The target was VapC19, a bacterial ribonuclease from the Terrabacteria group. The site was a largely helical surface with a short connecting loop, and the binder was a nanobody (VHH). All structures and outcomes described here were computed from models of the interface rather than measured.

Target sequence: MKLIDTTIAVDHLRGEPAAAVLLAELINNGEEIAASELVRFELLAGVRESELAALEAFFSAVVWTLVTEDIARIGGRLARRYRSSHRGIDDVDYLIAATAIVVDADLLTTNVRHFPMFPDLQPPY

Starting nanobody: ELQLVESGGGLVQAGGSLTVSCAASGRISDYLYLGWSRQAPGKERELVAVINRDGSTHYADTVKGRFTISRDNAKNTLYLQMNSLKPEDTAMYYCAASPPGPFSFDYWGQGTQVTVSG

Residues are numbered sequentially along each chain, not by an antibody scheme. In the starting model, the binder's Tyr33 and Asn52 hydrogen-bonded to the target backbone between His12 and Glu16, while CDR2 covered target Pro17 and Val21. In CDR3, the backbone of Gly101 and Pro102 hydrogen-bonded to target His12, and Phe103 lay against a mostly hydrophobic patch. Each change was made to the best design so far, called the template, and compared with it.

## Trial 1: Ser98Met

Ser98Met, in CDR3, ranked better and was carried forward. Serine had made no consistent contact, whereas the longer, nonpolar methionine just reached target His12 and Ala24. The binder's Phe105 also settled against Ala24, while framework Arg45 lost a backbone hydrogen bond to target Asn28. The added nonpolar contact may have outweighed that loss.

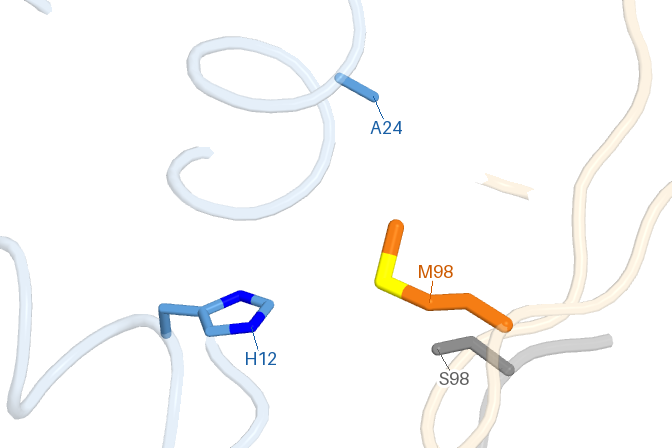
Ser98Met beside target His12 and Ala24, with the old side chain in gray, the new one in orange and target residues in blue. These views use one predicted model apiece and draw its polar contacts as dashes; some don't hold up in repeat predictions, and the text doesn't count them.

## Trial 2: Thr57Tyr

The CDR2 change Thr57Tyr ranked higher and entered the template. Both threonine and tyrosine only grazed target Pro17, so the contacts did not explain the gain.

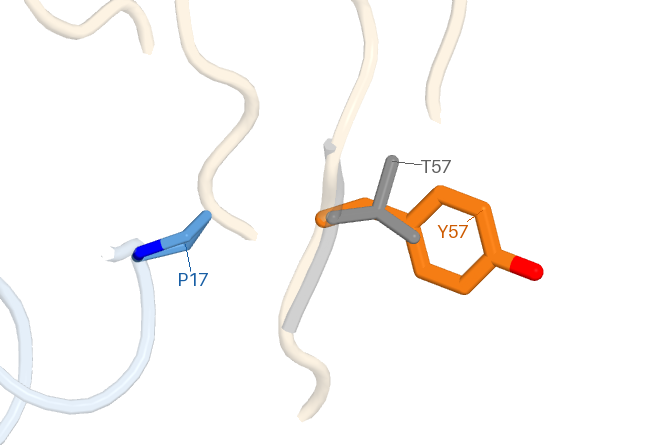
Thr57Tyr and target Pro17.

## Trial 3: Ser104Leu

With Ser104Leu, the design ranked far worse, and serine was retained. This CDR3 residue had no stable contact with the target, yet the leucine variant could not be placed reliably. A bulky hydrophobic side chain may have altered the shape of the loop presenting the neighbouring Phe103.

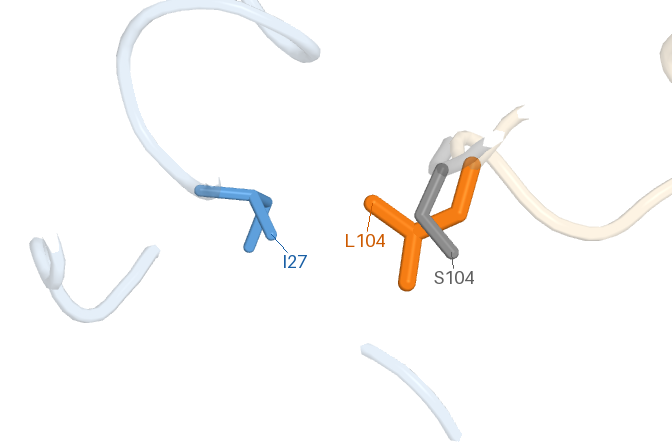
Ser104Leu shown with target Ile27.

## Trial 4: Leu32Gln

Leu32Gln, in CDR1, ranked about level with the template and was not adopted. Glutamine rested against target Gly15 as leucine had. The binder's Tyr33 gained a hydrogen bond to the Gly15 backbone, while its Pro102 lost the backbone bond to target His12, and the two effects may have cancelled.

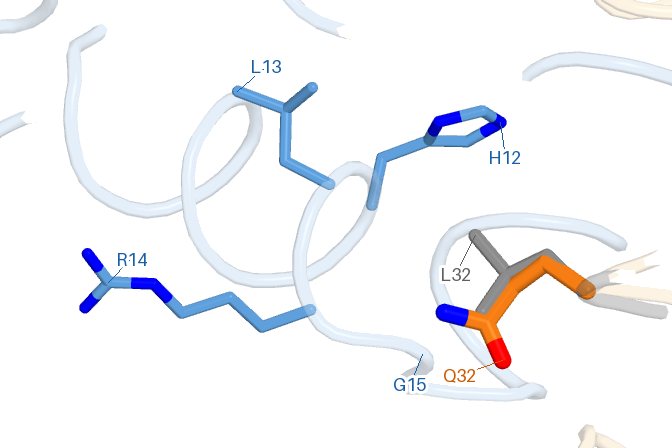
Leu32Gln beside target His12, Leu13, Arg14 and Gly15.

## Trial 5: Gly101Tyr

Gly101Tyr ranked far lower and was discarded. The CDR3 glycine had hydrogen-bonded through its backbone to target His12, but with tyrosine no dependable model of the complex emerged. Glycine permits close approach and unusual backbone angles, and a large ring probably interfered with one or both.

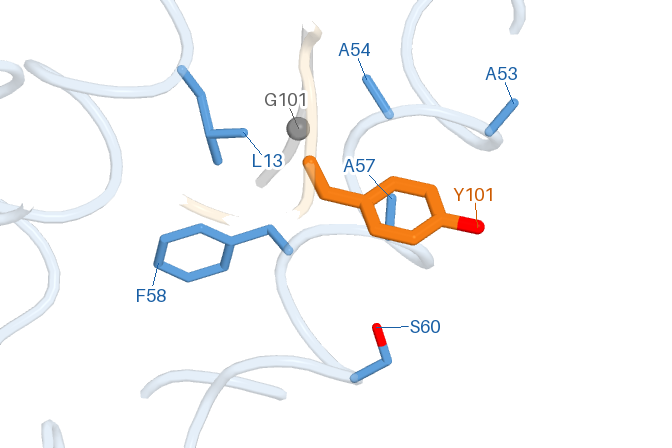
Gly101Tyr laid onto the template's pose, with target Leu13, Ala54, Ala57 and Phe58 among the residues drawn.

## Trial 6: Phe103Tyr

The Phe103Tyr variant ranked far worse, leaving the template unchanged. From its place in CDR3, phenylalanine had contacted target His12, Leu23, Ile27, Ile33, Phe58, Ala61 and Val62. Tyrosine added only a hydroxyl, yet the binder's placement became uncertain. Burying a polar group among mostly nonpolar residues was probably costly, and space may also have been short.

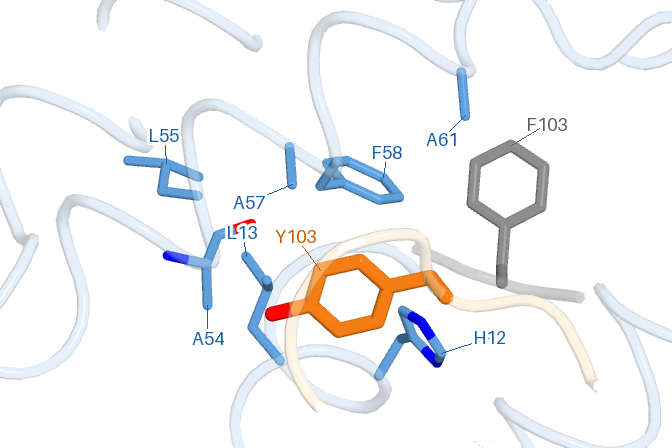
Phe103Tyr with target residues including His12, Phe58 and Ala61.

## Trial 7: Ser56Asn

Ser56Asn ranked better, and this variant became the template. Both residues lay against target Pro17 from CDR2, and no new contact appeared. The larger amide may have fitted the proline ring more closely, but the contacts alone did not account for the result.

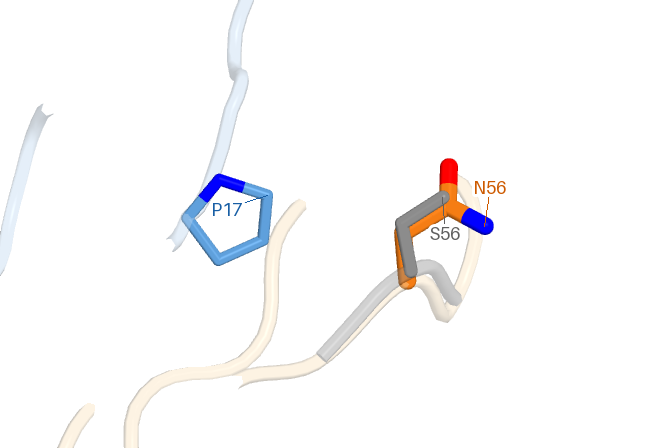
Ser56Asn beside target Pro17.

## Trial 8: Leu32Gln with Asn56

Repeated on the template carrying Asn56, Leu32Gln again ranked about the same, and leucine stayed. Contact with target Gly15 persisted, and the binder's Tyr33 again gained a hydrogen bond to that residue's backbone, this time with no loss elsewhere. The extra bond therefore seemed to add little, which weakened the earlier idea of two effects cancelling.

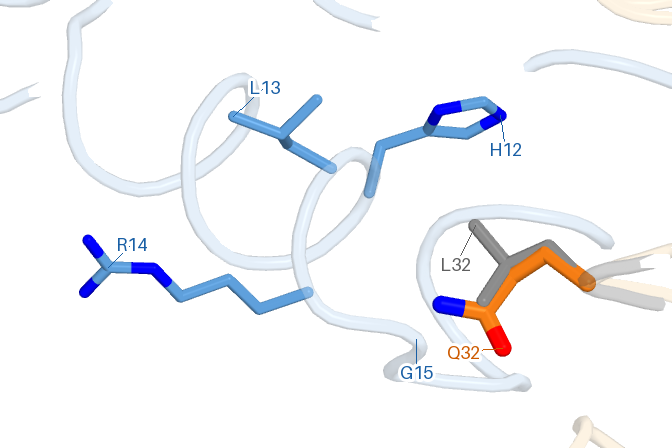
Leu32Gln with the target segment from His12 to Gly15.

## Trial 9: Tyr57Thr

The reversion Tyr57Thr ranked far lower, so tyrosine was kept. The direction agreed with trial 2, but either side chain still made only marginal contact with target Pro17, leaving the large penalty unexplained.

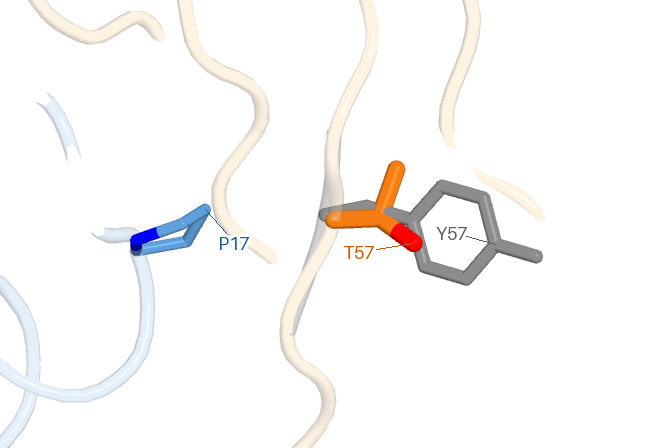
Tyr57Thr and target Pro17.

## Trial 10: Phe103Trp

Phe103Trp ranked far worse than the template and was set aside. Tryptophan kept the contacts with target His12 and Phe58 but lost those with Leu23, Ile27, Ile33, Ala61 and Val62. The binder's Tyr33 also lost its packing against target His12. The double ring was probably too large to settle where phenylalanine had.

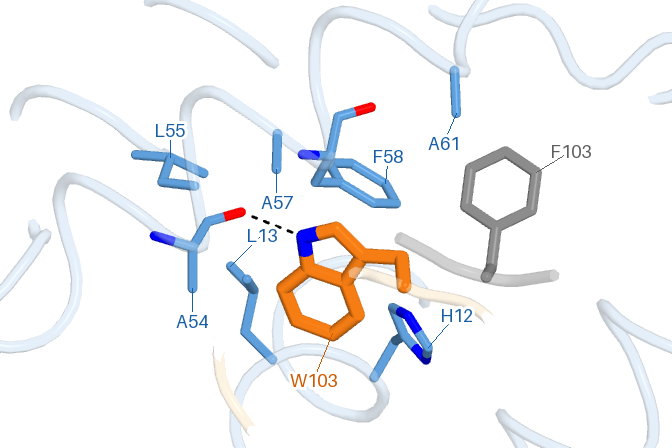
Phe103Trp with target residues including His12, Leu13, Ala57 and Phe58.

## Trial 11: Phe103Leu

With Phe103Leu the design ranked higher, and the change was carried forward. Leucine retained the contacts with target His12, Ile27, Ile33, Phe58 and Ala61, giving up Leu23 and Val62. An aromatic ring was thus unnecessary in the model. A smaller, branched hydrophobic side chain may have fitted with less strain, making up for its shorter reach.

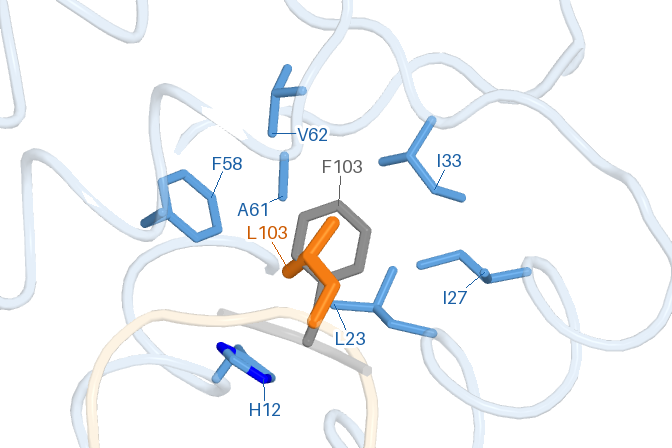
Phe103Leu among target His12, Leu23, Ile27, Ile33, Phe58, Ala61 and Val62.

## Trial 12: Tyr57Thr with Leu103

On the template carrying Leu103, Tyr57Thr left the ranking essentially unchanged and was not adopted. Both residues again only brushed target Pro17. The templates here and in trial 9 differed only at binder position 103, suggesting that the value of tyrosine depended on the rest of the interface, although the contacts showed no mechanism.

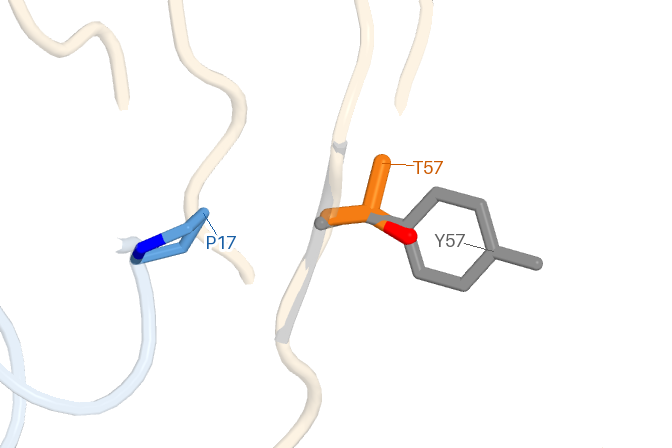
Tyr57Thr shown next to target Pro17.

## Trial 13: Leu103Pro

Leu103Pro ranked far lower, and leucine remained. Proline still touched target His12, Ile27 and Phe58 and picked up Leu23, but lost Ile33 and Ala61. The backbone hydrogen bond to target His12 shifted from the binder's Pro102 to Gly101, and the binder's Tyr33 no longer packed against that histidine. A second consecutive proline probably constrained the loop while filling the hydrophobic patch less well.

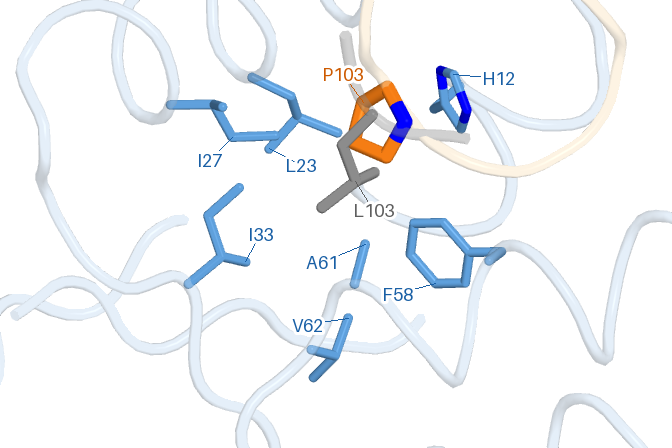
Leu103Pro with target residues including His12, Leu23, Ile27, Ile33 and Phe58.

## Trial 14: Asn56Val

The Asn56Val variant ranked on a par with the template, which kept asparagine. Valine lay against target Pro17 just as asparagine had. Since a nonpolar residue served about equally well, the earlier gain over serine may have reflected size more than hydrogen bonding.

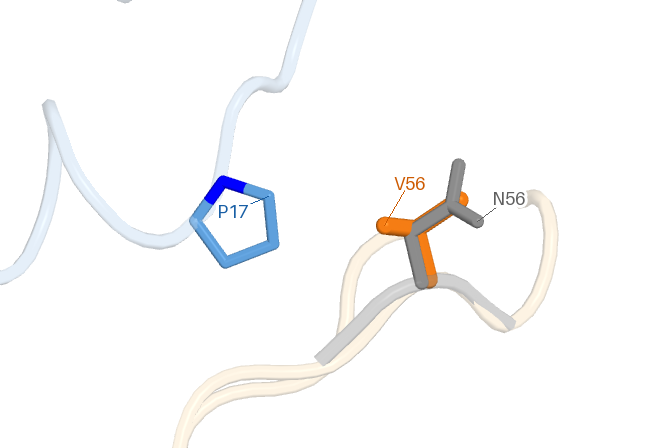
Asn56Val beside target Pro17.

## Trial 15: Gly101Met

Gly101Met ranked far worse and was rejected. In this template, glycine lightly touched target His12, Leu13, Ala54, Ala57 and Phe58, whereas the methionine variant had no reliably predicted position on the target. A flexible side chain thus fared much as tyrosine's ring had, suggesting either little room or a need for glycine's backbone freedom.

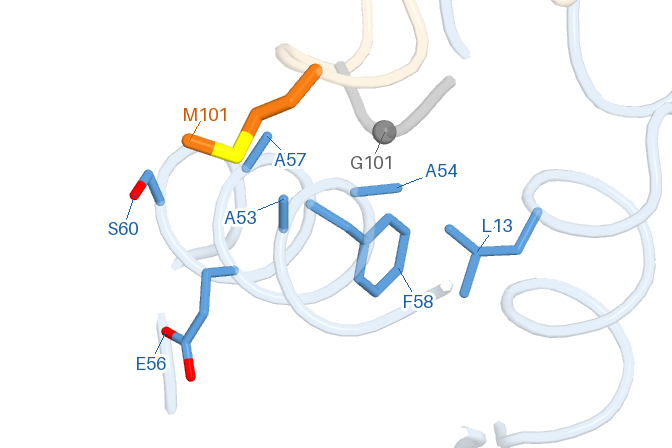
Gly101Met laid onto the template's pose, with target residues including Leu13, Ala54, Ala57 and Phe58.

## The resulting design and the target's preferences

The best design combined Ser98Met, Thr57Tyr, Ser56Asn and Phe103Leu. It ranked far better than the starting nanobody, and its interface was predicted with confidence.

Final nanobody: ELQLVESGGGLVQAGGSLTVSCAASGRISDYLYLGWSRQAPGKERELVAVINRDGNYHYADTVKGRFTISRDNAKNTLYLQMNSLKPEDTAMYYCAAMPPGPLSFDYWGQGTQVTVSG

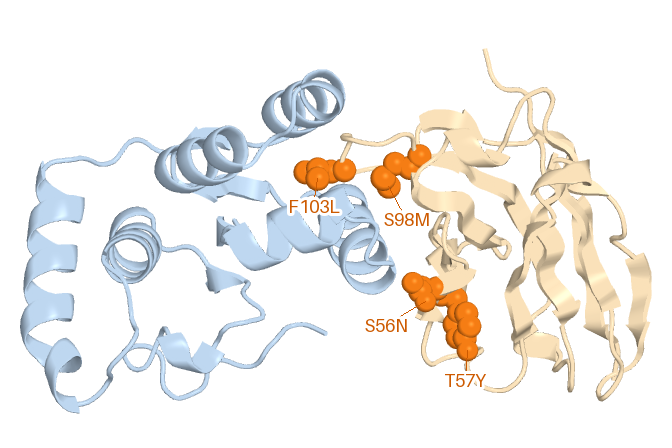
The final complex, with the target in pale blue, the binder in pale orange and side chains that differ from the start as orange spheres.

The predictions favored a binder that paired hydrogen bonds to the target backbone with closely fitted hydrophobic packing. The binder's Tyr33 bonded to the backbone of target His12 and Glu16, and its Asn52 to that of Gly15. Binder residues Leu47, Val50 and His58 together covered target Pro17, Ala18 and Val21, while Pro102 met target His12 and Ala57, and Phe105 met Ala24. None of these binder positions was varied, so their importance was inferred from contacts alone.

The clearest predicted preferences lay in CDR3: leucine at 103 ahead of phenylalanine, glycine at 101, serine rather than leucine at 104, and the longer, nonpolar methionine at 98. Elsewhere the models were more tolerant, accepting leucine or glutamine at 32 and asparagine or valine at 56, while tyrosine at 57 helped in some templates only. They argued most strongly against bulky side chains at 101 and 104, and against a hydroxyl-bearing ring, an oversized ring or proline at 103.